A tyrosine on one of the target's helices lay amid the binding site, with a leucine and a serine to one side and an arginine and an aspartate to the other. The target was a transcriptional repressor from an unclassified Candidatus Epulonipiscium, possibly a single domain of it, and the binder was an 86-residue minibinder. The structures and every shift in binding were computed, with no measurement to confirm them.

Target sequence: MAYNTKNRQQLLEIIKSQKDRYIAIDEIHAALEKQNIKMSLSTIYRYIDYLQEENLVSQYIDVNDKKSYFRYIGDNPDCKQHLHLKCTQCGITIHLPPDTLNQDNIQDFKIEYNSSIINGICKNCQ

Starting binder: QALDLDFSNIDKEELAKVIKAFREGKKDFTAEEFYKAQDVLFKEMGLKNYESAKNYLYNLVKKKGVDAAMKVLAEFYDDYVEEKAQ

Predicted complex (target, then binder):
Amino acid sequence: MAYNTKNRQQLLEIIKSQKDRYIAIDEIHAALEKQNIKMSLSTIYRYIDYLQEENLVSQYIDVNDKKSYFRYIGDNPDCKQHLHLKCTQCGITIHLPPDTLNQDNIQDFKIEYNSSIINGICKNCQ
Amino acid sequence: QALDLDFSNIDKEELAKVIKAFREGKKDFTAEEFYKAQDVLFKEMGLKNYESAKNYLYNLVKKKGVDAAMKVLAEFYDDYVEEKAQ
């Protein structure tokens, strides 16, 4: 059954268009409204559930604001275990490339990537 | 407005009354009452991103109040009812 298939395709395209940037639910909702697509929060969450079950989207949960953030991973489904950068001024959250830091031996800690974030101030907010 | 709502044991029929009362103008829902209705609805829907949705609505209650969150919850309810009608 293809419930609002065009609208769901556009939701996926919004997530894909972020490339390496993670996007929150309220940003997805705002982007859809900007395109005159009225999709309830309920429908957004249900489609996100589907995308995660299909391994097309990964989730990151920010421990400070408890918000969920999503990134398209359909092209690279093995790319789930990375740290994230968040600007504390503007809220931009990006995927830290795997070769940016030596992450193998951080004080003998096992890194919990889904709940870990590096807070800073991005170049635009400096 | 005096209402026949029973928040001690909300089931599917009581949830419908809660949403109806909101749409008829009830504005004195407490946050506790809202969270009880939310939990019943999300359980009935089987929403897998349940914790994310709860956190979104929790922040909405804090920032804009229970009435704003009830508006969103009613949208969830409409989707639930539409799905059950199929």

The first variant carried four binder mutations: Leu47→Phe and Lys48→Leu in a loop, Tyr56→Phe in helix 3 and Glu83→Arg in helix 4. On the target, Leu47 had touched Tyr45 and Arg46, Lys48 had met Asp49 and Glu53, Tyr56 had rested on Leu41, and Glu83 had paired with Arg46. One would expect this variant to bind more tightly than the start, and all four mutations were kept. Phe47 lay on target Tyr45, Leu48 on Asp49 and Gln52, and Phe56 on Asp26 and Leu41. The more hydrophobic surface may have outweighed repulsion between Arg83 and target Arg46.

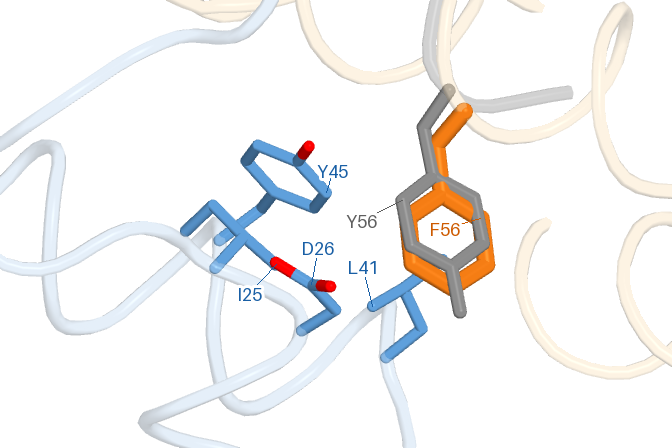
Tyr56→Phe, with the old side chain gray, the new one orange, and target Ile25, Asp26, Leu41 and Tyr45 blue. Only one of the repeated predictions is pictured each time, with dashes for its possible hydrogen bonds; some don't hold up in repeat predictions, and the text doesn't count them.

Phe76→Thr removed a helix 4 ring that had covered target Leu41, Ser42 and Tyr45. Predicted affinity diminished versus the best design so far. No reliable pose emerged, perhaps because threonine was too small to cover that patch.

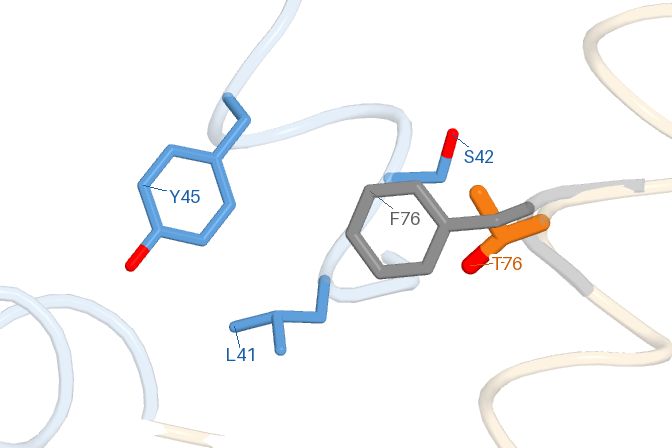
Phe76→Thr laid onto the earlier pose, beside target Leu41, Ser42 and Tyr45.

Leu48→Ile, Tyr50→Glu, Phe56→Tyr and Leu57→Met came together. Leu48 had touched target Asp49 and Gln52, and Phe56 target Asp26 and Leu41, while the other two, both in helix 3, had no lasting contact. With these in place, the modelled binder appeared to underperform the best design so far by a wide margin. Its placement was uncertain, leaving the cause unexplained.

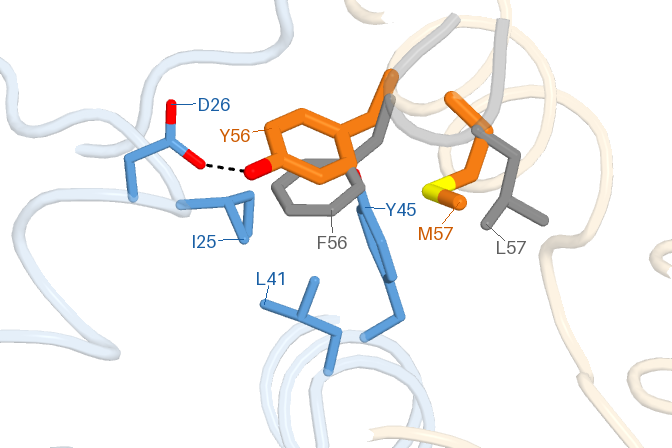
Phe56→Tyr and Leu57→Met near target Ile25, Asp26, Leu41 and Tyr45.

Asn49→Ser shortened a loop residue that had lain against target Tyr45 and Phe70 and hydrogen-bonded to Asp49 and Gln52. Here, predicted binding got worse. Serine kept the hydrogen bonds but no longer reached target Phe70, and Leu48 and Phe56 lost target Gln52 and Asp26 respectively. Despite new contacts elsewhere, the shorter side chain probably fitted less snugly.

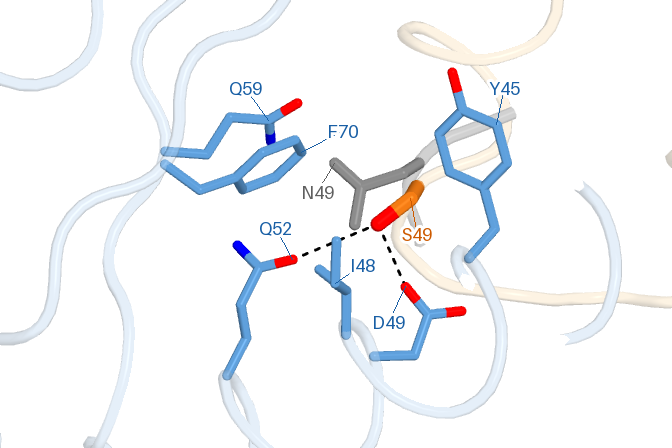
Asn49→Ser among target Tyr45, Asp49, Gln52, Gln59 and Phe70.

The next variant combined Phe47→Leu, Leu48→Ala, Ser52→Val and Phe76→Leu. Both rings had touched target Tyr45, Leu48 had touched target Asp49 and Gln52, and Ser52, in helix 3, had hydrogen-bonded to target Tyr45 and Ser68. The modelled interface was plausibly far less stable. No dependable complex formed, and either the smaller hydrophobic side chains or the missing hydroxyl could have contributed.

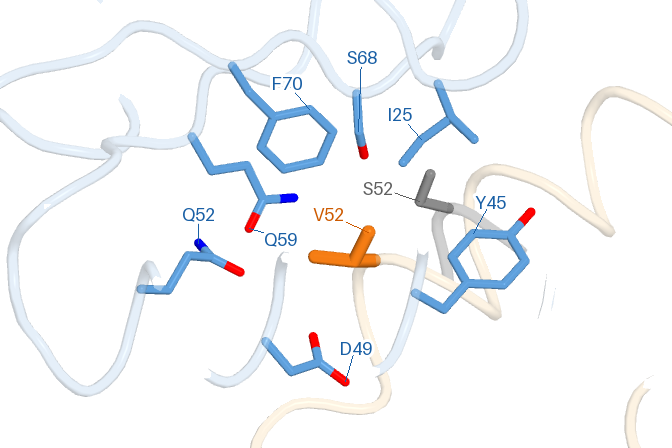
Ser52→Val with target Tyr45, Gln59, Ser68 and Phe70.

Phe47→Tyr, Asn49→Trp and Phe76→Asn each replaced a residue that had leaned on target Tyr45. One would expect this variant to bind far more weakly than the best design so far. It could not be placed with confidence. Tryptophan may have crowded a polar site while asparagine left target Leu41 exposed.

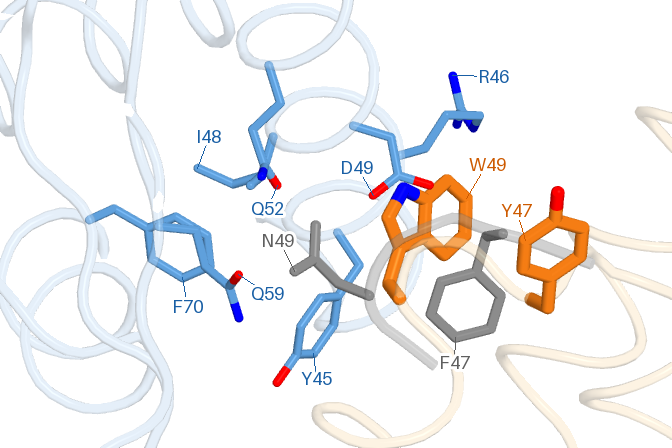
Asn49→Trp and Phe47→Tyr laid onto the earlier pose, near target Tyr45, Arg46, Asp49 and Gln52.

Phe76→Tyr added a hydroxyl to the ring over target Leu41, Ser42 and Tyr45. Predicted affinity was roughly retained, and the best design so far kept phenylalanine. The binder took a different pose, in which Tyr76 touched only target Ser42, so the tie did not show that the two rings did the same job.

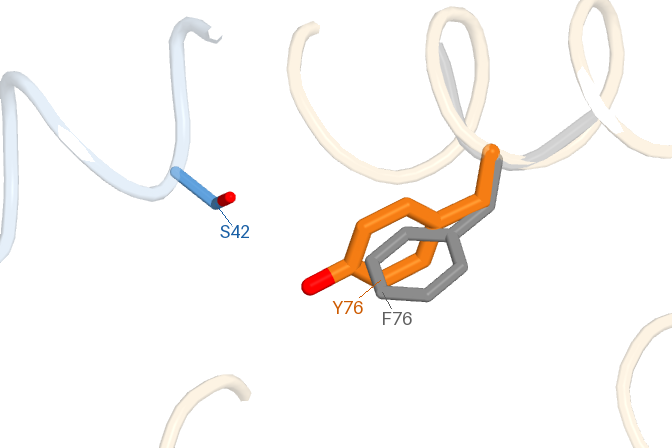
Phe76→Tyr beside target Ser42, with the old binder laid onto the new pose.

Ser52→Asp put a carboxylate where serine had hydrogen-bonded to target Tyr45 and Ser68. With it in place, the modelled binder appeared to outbind the best design so far by a large margin, and the mutation was carried forward. Asp52 lay against both residues and bonded to Tyr45 and to the backbone of Ser68. Binder Asn49 traded its bonds to target Asp49 for one to Ser68, and binder Asn55 reached the backbone of target Asp65. A charged acceptor probably suited the Ser68 backbone, and nearby target Lys66 and Lys67 may have favored the charge, although no salt bridge appeared.

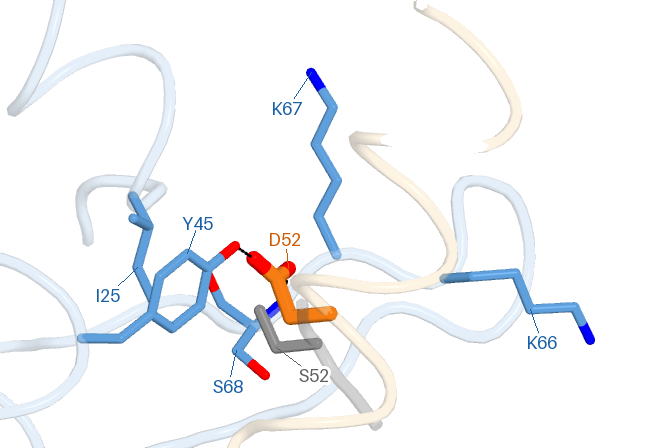
Ser52→Asp among target Tyr45, Lys66, Lys67 and Ser68.

Phe47→Ile, Leu48→Lys, Ala53→Asn and Asp79→Asn followed. Phe47 and Ala53 had touched target Tyr45, Leu48 target Asp49 and Gln52, and Asp79 target Ser42 and Arg46. When it came to this set, predicted binding got much worse. The pose changed, with Asn53 hydrogen-bonding to target Arg46 and the other three making no steady contact. Lost packing and the loss of Asp79's salt bridge were both possible causes.

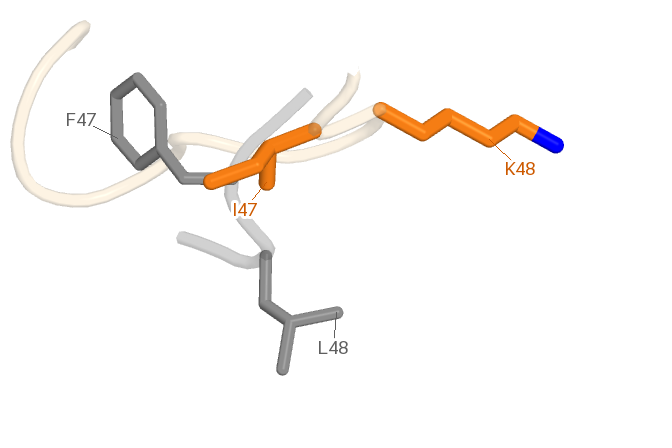
Leu48→Lys and Phe47→Ile, with the old binder laid onto the new pose.

Phe76→Met exchanged the ring on target Leu41, Ser42 and Tyr45 for a flexible chain. The computed interface was plausibly much less stable. The binder shifted, Met76 held no lasting contact, and Asp79 lost its bonds to target Ser42 and Arg46. Hydrophobicity alone apparently could not replace the ring's shape.

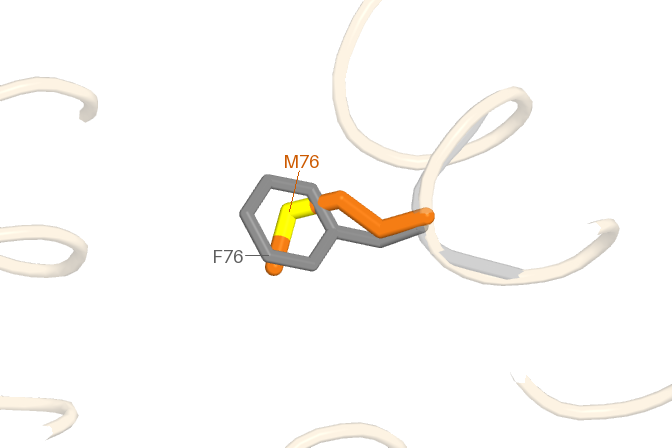
Phe76→Met, with the old binder laid onto the new pose.

Leu48→Met, Asp52→Lys, Phe56→Tyr and Phe76→Val were made at once. On the target, Leu48 had met Asp49 and Gln52, Asp52 had bonded to Tyr45 and Ser68, and both rings had rested on Leu41. One would expect this variant to bind far more weakly than the best design so far. No settled pose was found. A positive charge near target Lys66 and Lys67 was one possible cause, and the smaller side chain at 76 another.

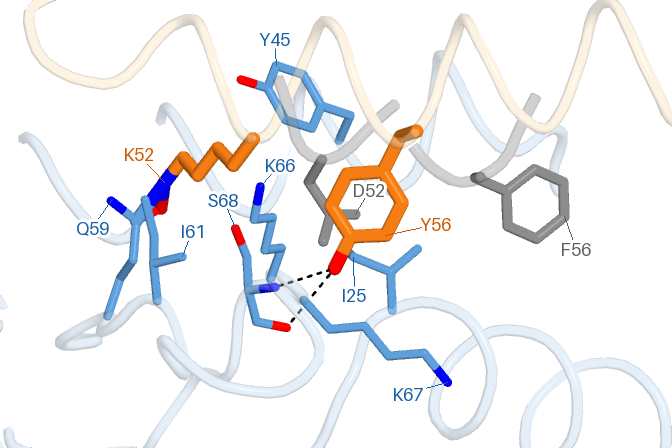
Asp52→Lys and Phe56→Tyr near target Tyr45, Lys66, Lys67 and Ser68.

Phe76→Thr was tried again, now alongside Asp52, taking the same ring off target Leu41, Ser42 and Tyr45. Predicted affinity diminished sharply versus the best design so far. The binder sat differently, with Thr76 out of steady contact, which suggested that Asp52 could not make up for an uncovered patch.

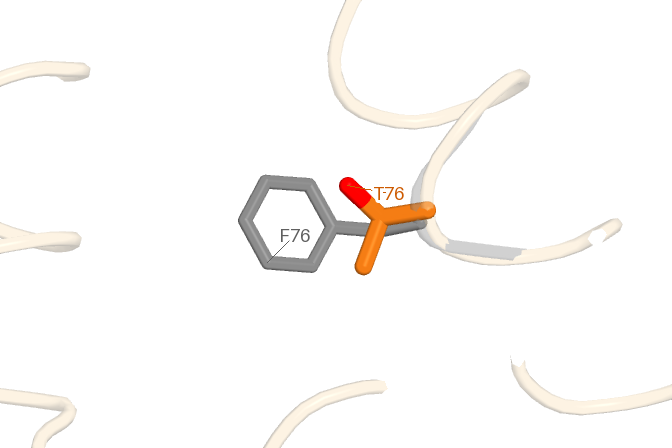
Phe76→Thr, with the old binder laid onto the new pose.

Ala53→Met, in helix 3, then came with Phe76→Thr and Arg83→Glu. Ala53 had touched target Tyr45, Phe76 had covered target Leu41, Ser42 and Tyr45, and Arg83 had sat beside the like charge of target Arg46. With these in place, the modelled binder appeared to outbind the best design so far, and all three were kept. Met53 spanned the same three target residues that Phe76 had, Thr76 touched target Ser42, and Glu83 restored the salt bridge to target Arg46. Binder Phe47 also spread onto target Ser42 and Arg46. Methionine probably took over the ring's job from another helix, making threonine tolerable, though its share could not be separated from that of the charge reversal.

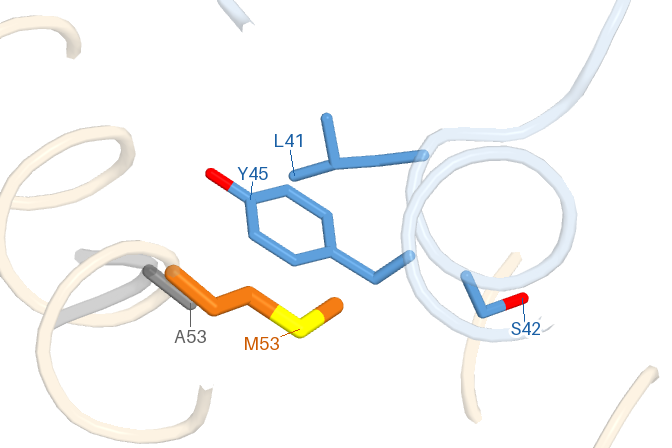
Ala53→Met against target Leu41, Ser42 and Tyr45.

Another variant combined Leu48→Glu, Tyr50→Asn, Met53→Ala and Asn55→Asp. On the target, Leu48 had touched Asp49 and Gln52, Met53 had covered Leu41, Ser42 and Tyr45, and Asn55 had bonded to the Asp65 backbone. Binder Tyr50 had no regular partner. For this set, predicted binding got far worse, and the pose was unresolved. Alanine may have reopened the hydrophobic patch, while both new acids risked repulsion from target aspartates.

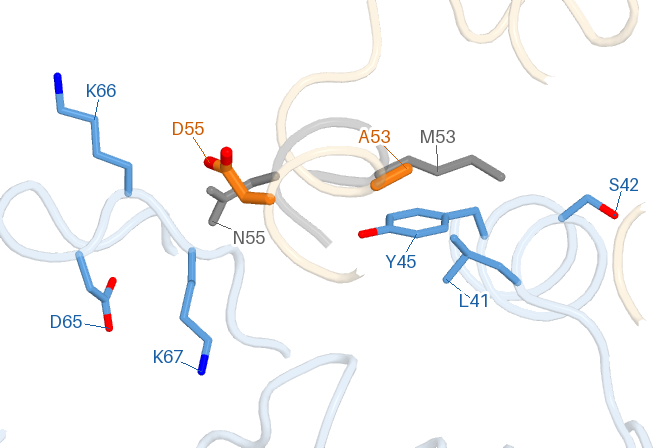
Met53→Ala and Asn55→Asp with target Leu41, Ser42, Tyr45 and Asp65.

Asp52→Trp placed a large ring where the carboxylate had bonded to target Tyr45 and Ser68. The modelled interface was plausibly far less stable. The binder found no convincing position, probably because tryptophan was too bulky and could not accept those hydrogen bonds.

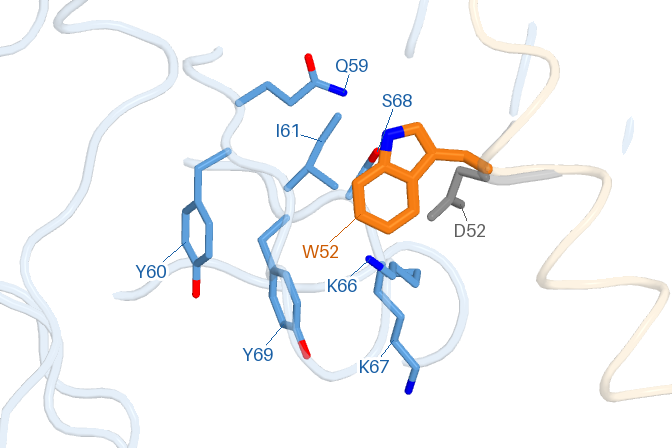
Asp52→Trp laid onto the earlier pose, near target Gln59, Ile61, Lys66 and Ser68.

Met45→Tyr, in helix 2, accompanied Asn49→Gln, Leu57→Glu and Glu83→Asp. Met45 and Glu83 had held target Arg46 by a backbone hydrogen bond and a salt bridge, Asn49 had bonded to target Asp49, Gln52 and Gln59, and Leu57 had touched target Leu41. One would expect far weaker binding than from the best design so far. No trustworthy pose resulted. A charge beside target Leu41 or the altered reach of the polar side chains could have been responsible.

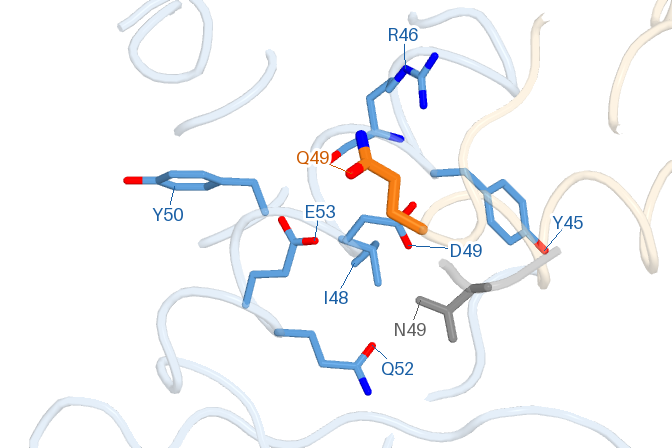
Asn49→Gln laid onto the earlier pose, among target Tyr45, Arg46, Asp49 and Gln52.

Leu48→Lys, Asp52→Ser, Phe56→Tyr and Thr76→Phe brought back four starting residues. On the target, Leu48 had touched Asp49 and Gln52, Asp52 had held Tyr45 and Ser68, Phe56 had lain on Asp26, His29 and Leu41, and Thr76 on Ser42. Computed affinity fell greatly versus the best design so far. Lys48 paired with target Glu53, Ser52 bonded to target Tyr45 and Ser68, and Tyr56 met target Ile25 and Leu41. Phe76 regained target Leu41 and Ser42 as Met53 lost them, suggesting that the two competed for one patch. The bonds to the backbones of target Ser68 and Asp65 also vanished, which may have cost more than the new salt bridge gave.

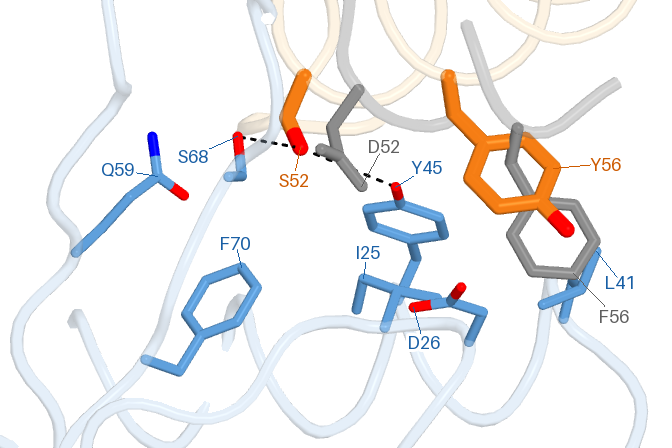
Asp52→Ser and Phe56→Tyr with target Ile25, Leu41, Tyr45 and Ser68.

Asp52→Phe swapped the partner of target Tyr45 and Ser68 for a nonpolar ring. With it in place, the binder was predicted to fall far short of the best design so far. Its position was again doubtful, consistent with a site that favored a small hydrogen-bonding side chain.

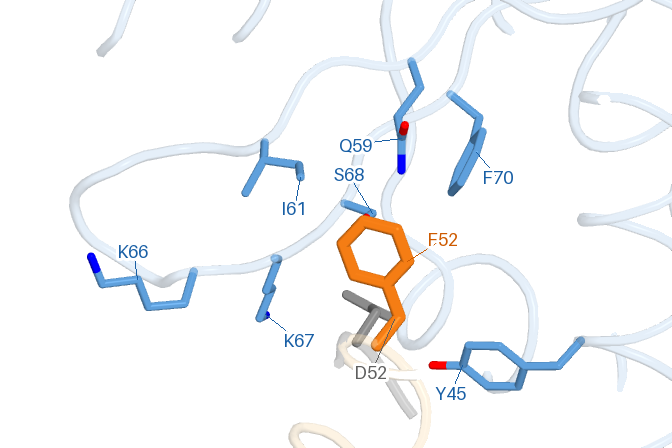
Asp52→Phe laid onto the earlier pose, near target Tyr45, Gln59, Ser68 and Phe70.

The best design overall carried Leu47→Phe, Lys48→Leu, Ser52→Asp, Ala53→Met, Tyr56→Phe and Phe76→Thr. It was predicted to bind far better than the start, with a confidently modelled interface.

Final binder: QALDLDFSNIDKEELAKVIKAFREGKKDFTAEEFYKAQDVLFKEMGFLNYEDMKNFLYNLVKKKGVDAAMKVLAETYDDYVEEKAQ

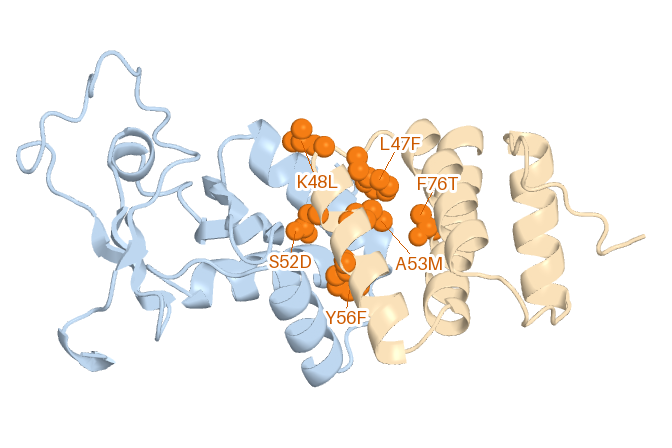
The final complex, with the target pale blue, the binder pale orange, and side chains that differ from the start as orange spheres.

The predictions favored a binder that surrounded target Tyr45, with packing on one side and short polar side chains on the other. Aspartate at binder position 52, bonding to target Tyr45 and the Ser68 backbone, was the only gain isolated to one mutation, and asparagine at 49 did better than serine. The patch of target Leu41, Ser42 and Tyr45 seemed to need one large hydrophobic cover, either binder Phe76 or Met53 beside a small residue at 76. Binder Phe47, Leu48 and Phe56, and acids at 79 and 83 facing target Ser42 and Arg46, belonged to the favored set, though none was tested alone. The changes to avoid, by these predictions, were bulky rings at 52, probably a positive charge there too, and any mutation that left the target Leu41 patch uncovered.